User: How can a small helical binder cover a site that mixes exposed hydrophobic side chains with charged ones? The target is a plasmid stabilisation system protein from Methanomicrobiales.

Target sequence: MRYTLIYSKRAQRKLKRLPEEAAARIVRALELLAEEEYPHLQVKRLTNLPLFSLRVGTHRVILAFEHRQLVIMAVALDHRKNAYDNL

Starting minibinder: QNPDVILIFEFFFSPEELRRIRSDPVVRRAYRRFLRALARAQRENTEESGARVADAVGNVDKALAAQ

Expert: It has to shield nonpolar strands and loops from water while leaving nearby charges paired or solvated. Every structure and outcome here comes from computational prediction, not measurement.

User: What happens with Leu7→Arg, Glu48→Ala, Val57→Phe and Asp61→Leu in the binder?

Expert: This variant is a far poorer predicted binder, with no reliable placement. Originally, Leu7 in helix 1 rests on target Tyr84 and Leu87. In helix 4, Glu48 pairs with target Arg68, Val57 meets target Val75, and Asp61 pairs with target Arg10 and Arg13. Losing those charge pairs may contribute.

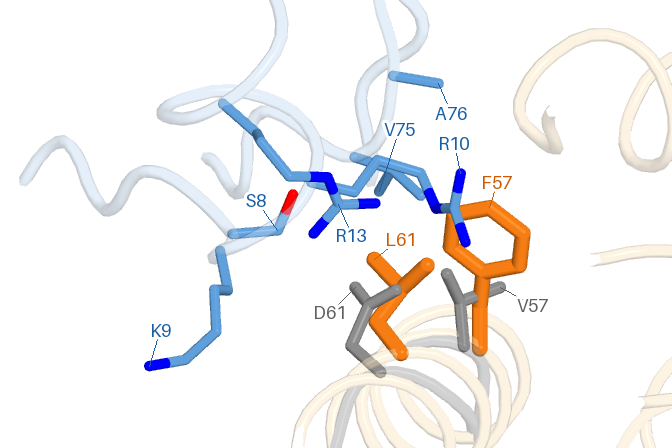
Asp61→Leu and Val57→Phe laid onto the earlier pose near target Arg10, Arg13 and Val75, with old side chains gray, new ones orange and target residues blue. Dashes in these pictures mark polar contacts in a single prediction; the text counts only contacts that most of the models share.

User: And Asp4→Tyr, Ile8→Phe, Ser49→Asn and Asp61→Ser?

Expert: Predicted binding is about the same, so the start remains the working design. The binder sits differently: Tyr4 meets target Met1, position 8 leaves target Leu49 for His40, Phe65 and His67, and Ser61 lacks the aspartate's salt bridges. Similar outcomes can hide different interfaces.

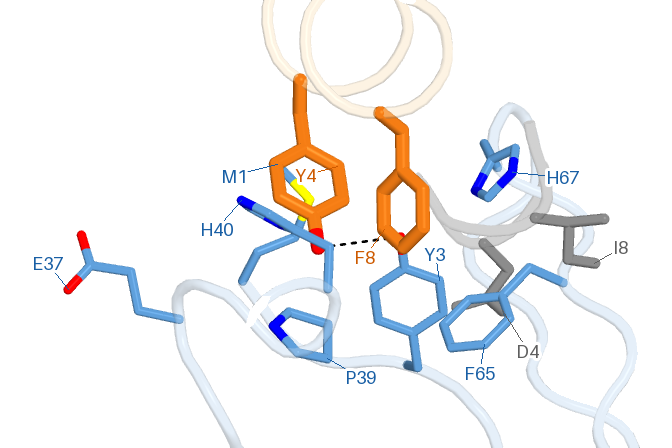
Ile8→Phe and Asp4→Tyr near target Met1, His40 and Phe65, with the old binder laid onto the new pose.

User: What about Leu7→Val, Phe12→Tyr, Ala41→Glu and Asp61→Ala?

Expert: The modelled interface deteriorates sharply, leaving the pose uncertain. Phe12 in helix 1 ordinarily lies against target Ile62, Val75 and Ala76, and Ala41 in helix 3 against target Pro50. A hydroxyl or carboxylate may suit these nonpolar spots badly, though Leu7 and Asp61 are trimmed too.

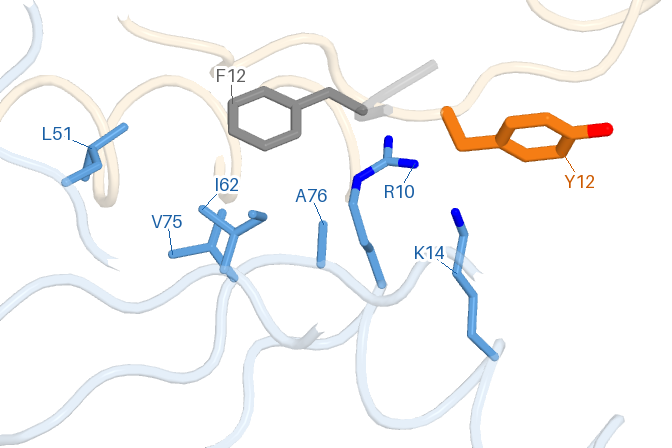
Phe12→Tyr laid onto the earlier pose near target Ile62, Val75 and Ala76.

User: How do Phe11→Glu, Phe12→Val, Glu17→Lys and Asp55→Leu fare?

Expert: They give a poorer predicted binder that cannot be placed with confidence. Helix 1 loses aromatic packing, including Phe11 on target Asp78 and Tyr84. In helix 2, Glu17 forms salt bridges with target Arg10 and Arg13, which lysine would probably repel.

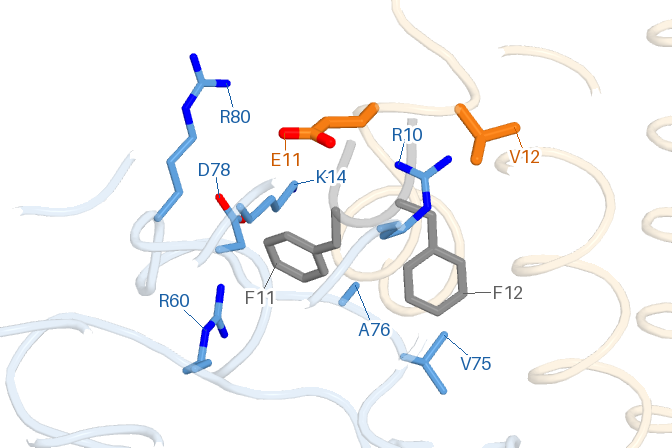
Phe11→Glu and Phe12→Val laid onto the earlier pose near target Val75, Ala76 and Asp78.

User: What does Ile8→Phe do alone?

Expert: The modelled interface is essentially no better or worse, and the substitution is not kept. Isoleucine touches target Leu49, whereas the ring finds no consistent partner in this setting.

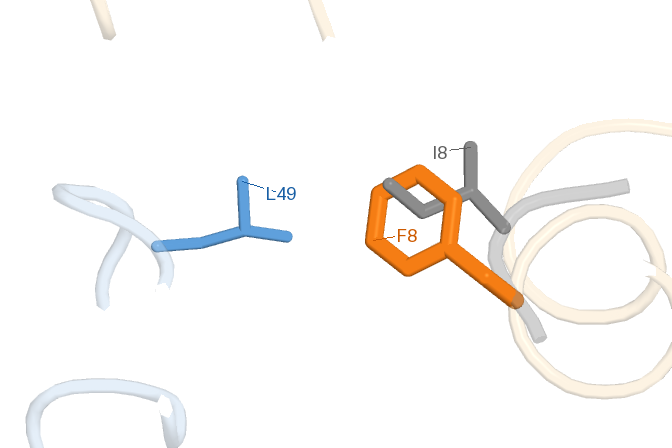
Ile8→Phe beside target Leu49.

User: And Leu7→Met, Glu17→Asp, Arg52→Ala and Val57→Gln?

Expert: The result is a much poorer predicted binder without a dependable pose. Removing Arg52 should ease repulsion from target Arg68. However, the shorter Asp17 may reach its arginine partners less well, and Gln57 brings a polar amide toward target Val75.

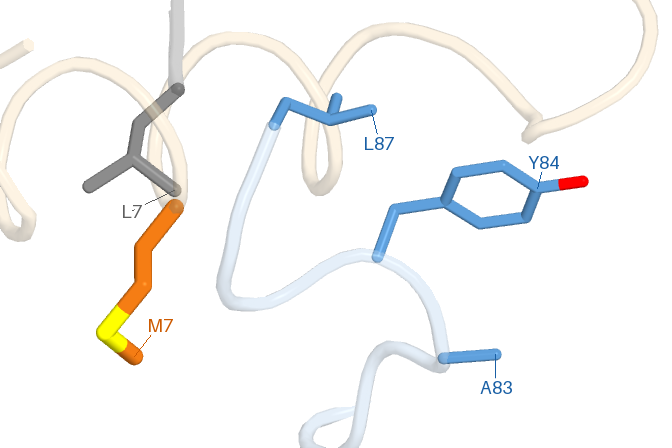
Leu7→Met beside target Ala83, Tyr84 and Leu87.

User: What comes of Asp4→Ile and Ile8→Met?

Expert: The modelled interface improves greatly, and this becomes the working design. The substituted residues' contacts hardly explain it: Ile4, like the aspartate, only grazes target Leu87, and Met8 trades packing on target Leu49 for a glancing touch on Leu51. Nearby, Phe11 gains target Ala76, while Phe12 leaves it for target Met73 and Ala74. Helix 1 may sit better on the strands, but neither substitution can be credited alone.

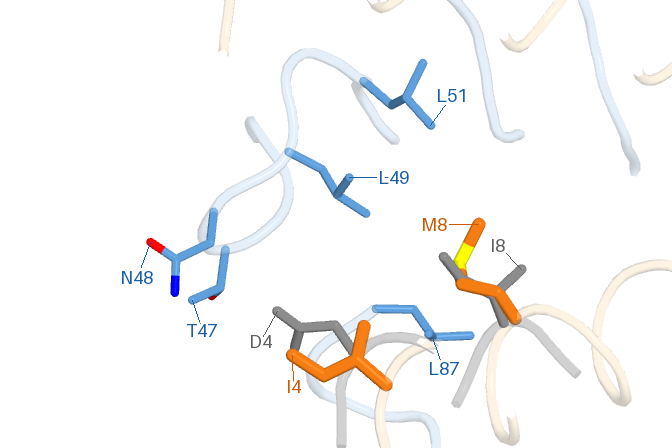
Asp4→Ile and Ile8→Met near target Leu49, Leu51 and Leu87.

User: What about Phe11→Gln with Asn45→Gly?

Expert: That variant is a far poorer predicted binder. Phe11 covers target Ile62, Ala76 and Leu87, whereas Gln11 rests on target Tyr84. The pose shifts, and Phe12 loses target Met73 and Ala74. Loop residue 45 still hydrogen bonds to target Arg45, now through its backbone, so losing a well-packed ring seems the likelier cause.

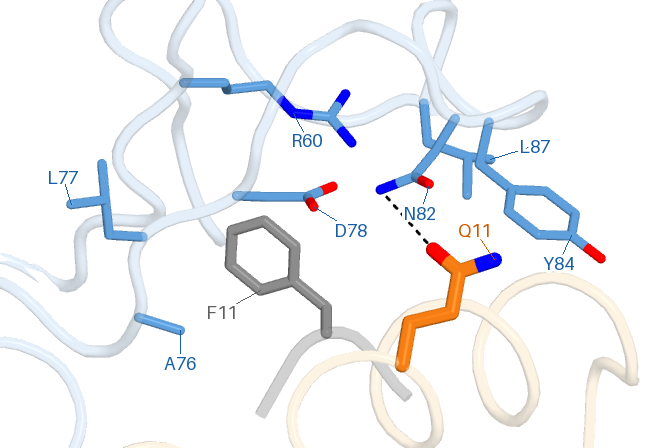
Phe11→Gln near target Ala76, Tyr84 and Leu87.

User: And Ala51→Asp?

Expert: The modelled interface deteriorates severely, and no trustworthy pose remains. Ala51 in helix 4 sits against target Glu66, so a larger, negative side chain probably brings both crowding and repulsion.

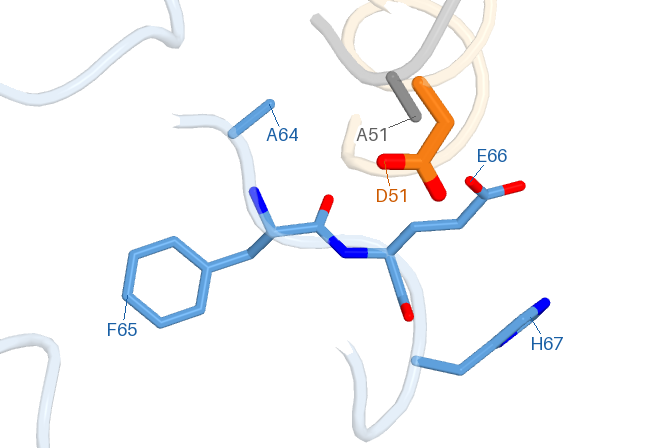
Ala51→Asp laid onto the earlier pose near target Phe65 and Glu66.

User: How does Val57→Phe fare alone?

Expert: It makes a poorer predicted binder. The ring keeps valine's contact with target Arg10 and adds Val75, but the binder shifts: Phe11 loses target Ala76, and Phe12 loses target Met73 and Ala74. In this background, bulk on helix 4 seems to unsettle helix 1.

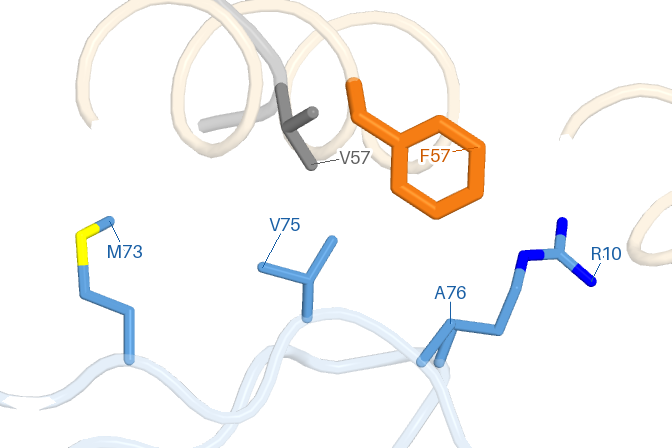
Val57→Phe near target Arg10, Met73 and Val75.

User: What happens with Leu7→Ser and Gln42→Lys?

Expert: There is a large deterioration in the modelled interface. Leu7 lies against target Ala83, Tyr84 and Leu87, while serine only brushes the last of these. Position 42 in helix 3 keeps its contact with target Leu49, which suggests the cost is hydrophobic packing lost without adequate replacement.

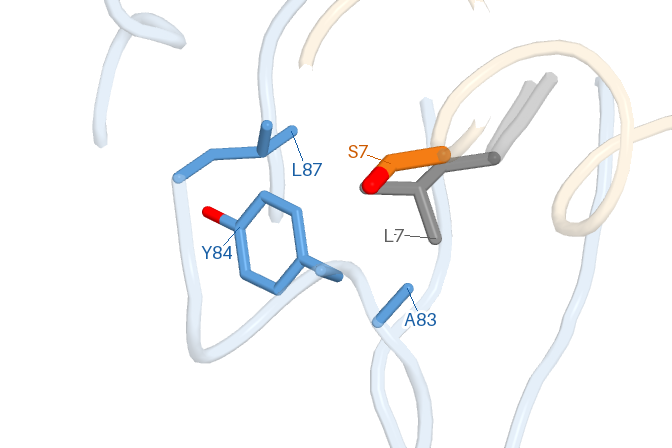
Leu7→Ser beside target Ala83, Tyr84 and Leu87.

User: And Leu7→Arg, Phe11→Asp, Thr46→Tyr and Asp61→Tyr?

Expert: This is a much poorer predicted binder, and its placement is unresolved. Charges replace the nonpolar side chains around target Leu87, and Tyr61 cannot form salt bridges with target Arg10 and Arg13. Either change could matter.

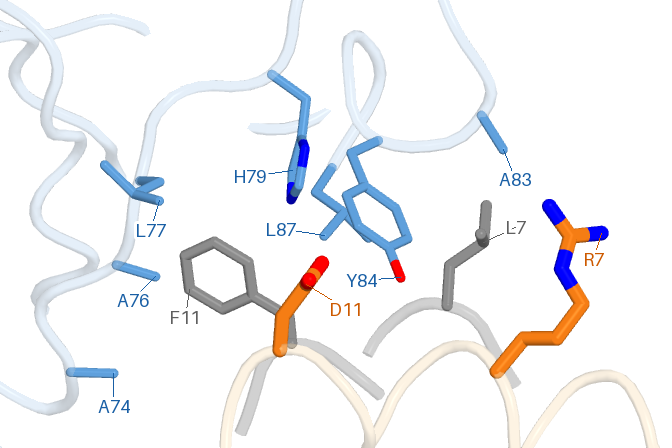
Phe11→Asp and Leu7→Arg laid onto the earlier pose near target Ala76, Tyr84 and Leu87.

User: What about Phe11→Val, Phe12→Glu, Ala51→Asn and Ala54→Ile?

Expert: The modelled interface deteriorates greatly, with no convincing pose. Glu12 would put a charge where the ring covers target Ile62, Met73 and Ala74. Larger residues may also fit badly where Ala51 meets target Glu66 and Ala54 meets target Val71 and Met73.

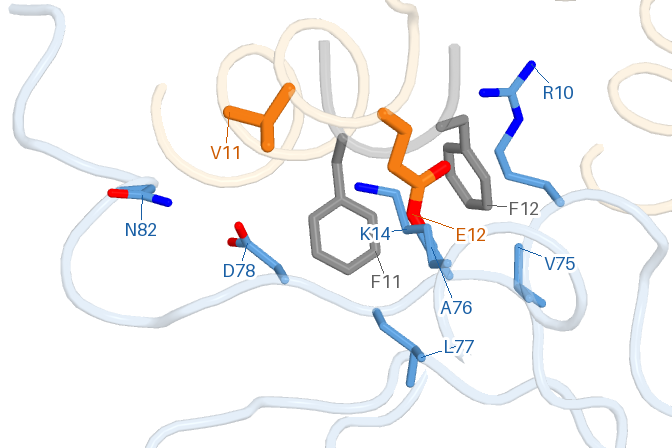
Phe12→Glu and Phe11→Val near target Arg10, Val75 and Ala76.

User: How do Leu7→Arg, Met8→Phe, Asp55→Arg and Val57→Phe fare?

Expert: Together they make a better predicted binder, which becomes the working design. In a shifted pose, Phe8 nestles against target Leu46, Ile62 and Leu87, where methionine only skimmed target Leu51. Arg55 forms a salt bridge with target Glu66, whereas Asp55 had no steady partner. Phe57 adds target Met73 to its Arg10 contact, and Arg7 retains only target Tyr84.

The new packing and charge pair may offset the loss of Leu7. Since Phe8 alone is neutral and Phe57 alone unfavorable in earlier backgrounds, their value appears to depend on their neighbors.

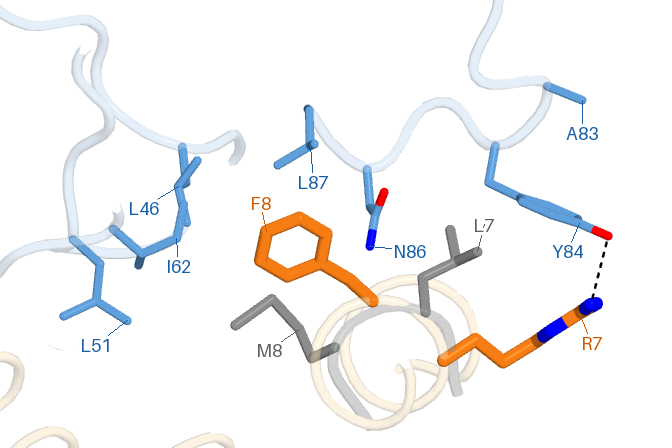
Met8→Phe and Leu7→Arg near target Leu46, Ile62, Tyr84 and Leu87.

User: What does Phe11→Gln do in this design?

Expert: The modelled interface improves, and the substitution is carried forward. Here Phe11 has no stable target contact, so there is little packing to lose, unlike before. Gln11 lightly touches target Ala76 and His79, and binder Val5 gains target Leu87. A polar residue may suit the position once it stops packing.

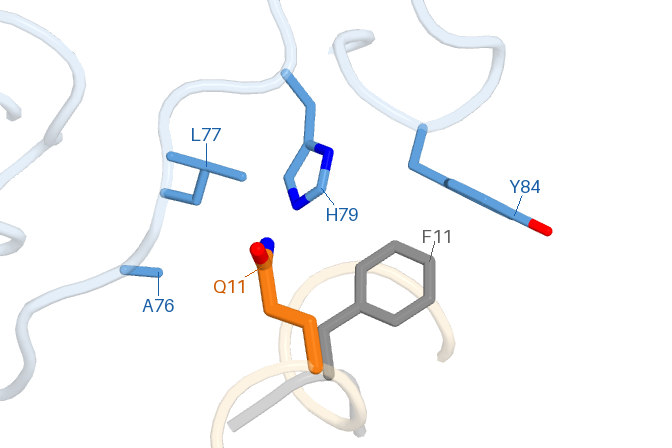
Phe11→Gln near target Ala76 and His79.

User: And Phe13→Asp, Leu38→Tyr, Asn45→Leu and Asp61→Gln?

Expert: They yield a far poorer predicted binder in a different pose. Position 13 leaves target Arg10 for Asn48, and position 61 loses its salt bridge to that arginine. Position 38 moves from target Leu49 to Pro50 and Leu51, and position 45 from target Arg45 to Glu66, Gln69 and Val71. Losing the hold on target Arg10 may drive the rearrangement.

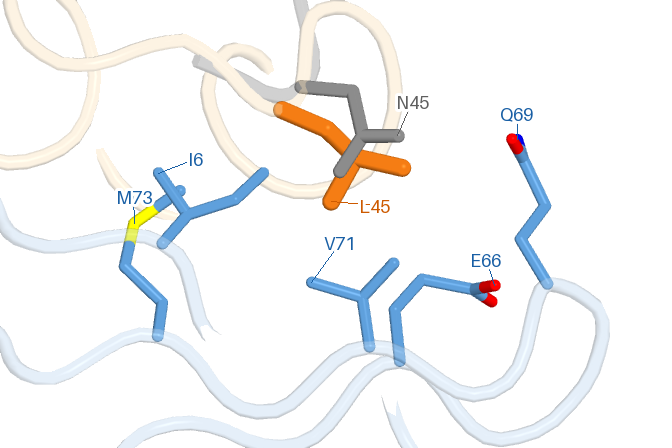
Asn45→Leu near target Glu66, Gln69 and Val71, with the old binder laid onto the new pose.

User: What about Val5→Leu, Phe8→Ile, Glu47→Ala and Asp61→Leu?

Expert: The modelled interface deteriorates steeply, and the binder has no reliable position. The substitutions alter Val5 against target Leu49 and Leu87, and remove the well-packed Phe8 ring. They also take away Glu47's hydrogen bond to the backbone of target His67 and Asp61's salt bridge with target Arg10. Their costs cannot be separated.

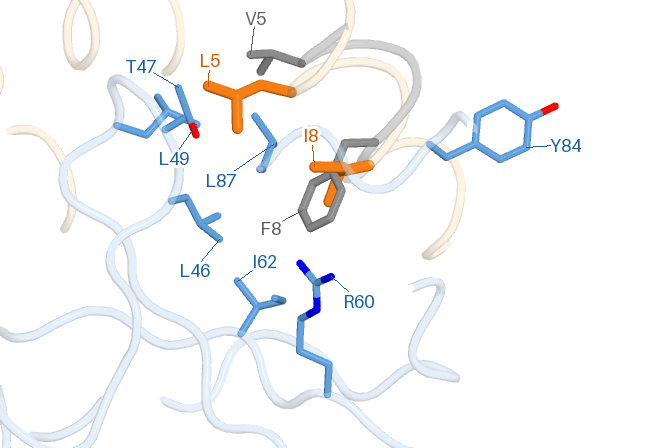
Phe8→Ile and Val5→Leu laid onto the earlier pose near target Leu46, Leu49, Ile62 and Leu87.

User: And Asn45→Gly alone?

Expert: Predicted binding holds about level, and the working design keeps Asn45. Glycine gives up the hydrogen bond to target Arg45 and only grazes that residue and Pro50, so the bond seems dispensable here.

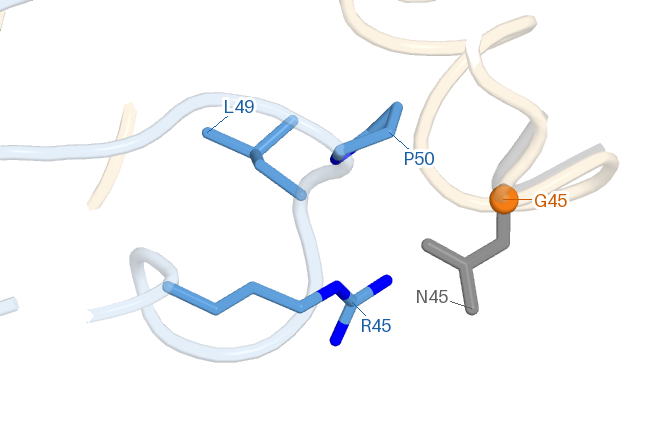
Asn45→Gly near target Arg45, Leu49 and Pro50.

User: Which design comes out best, and what does this target want?

Expert: The best carries Asp4→Ile, Leu7→Arg, Ile8→Phe, Phe11→Gln, Asp55→Arg and Val57→Phe. It is a far better predicted binder than the start, with a confidently modelled interface.

Its sequence: QNPIVIRFFEQFFSPEELRRIRSDPVVRRAYRRFLRALARAQRENTEESGARVARAFGNVDKALAAQ

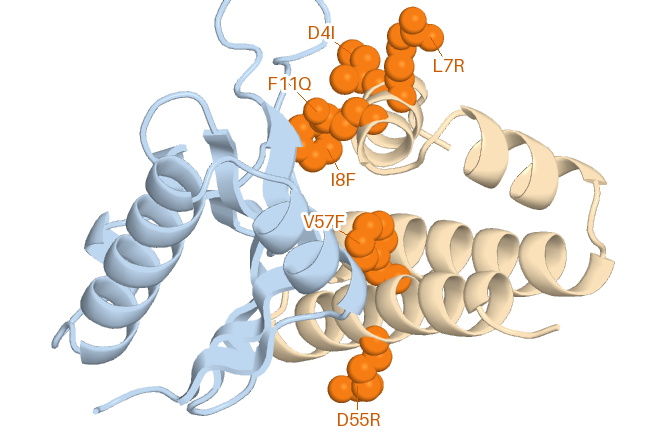
The whole final complex, with the target pale blue, the binder pale orange and side chains that differ from the start as orange spheres.

The predictions favor a hydrophobic center. Binder Phe8 and Phe12 cover target Ile62 and its surroundings, supported by Val5 and Leu38 on target Leu49, Phe9 on target Leu51, and Phe57 on target Met73. Around that center they favor complementary charges, with Glu17 and Asp61 facing target Arg10 and Arg55 facing target Glu66, although these are only varied in combination.

They also favor a small residue at binder position 51, and possibly at 41 and 54, while position 45 tolerates glycine. They disfavor aspartate at 51, charge at 12, and stripping away the partners of target Arg10. Other preferences depend on the pose: polar residues at 7 and 11 and a ring at 57 appear in better predicted binders only where Phe8 is packed against the target and Arg55 is paired.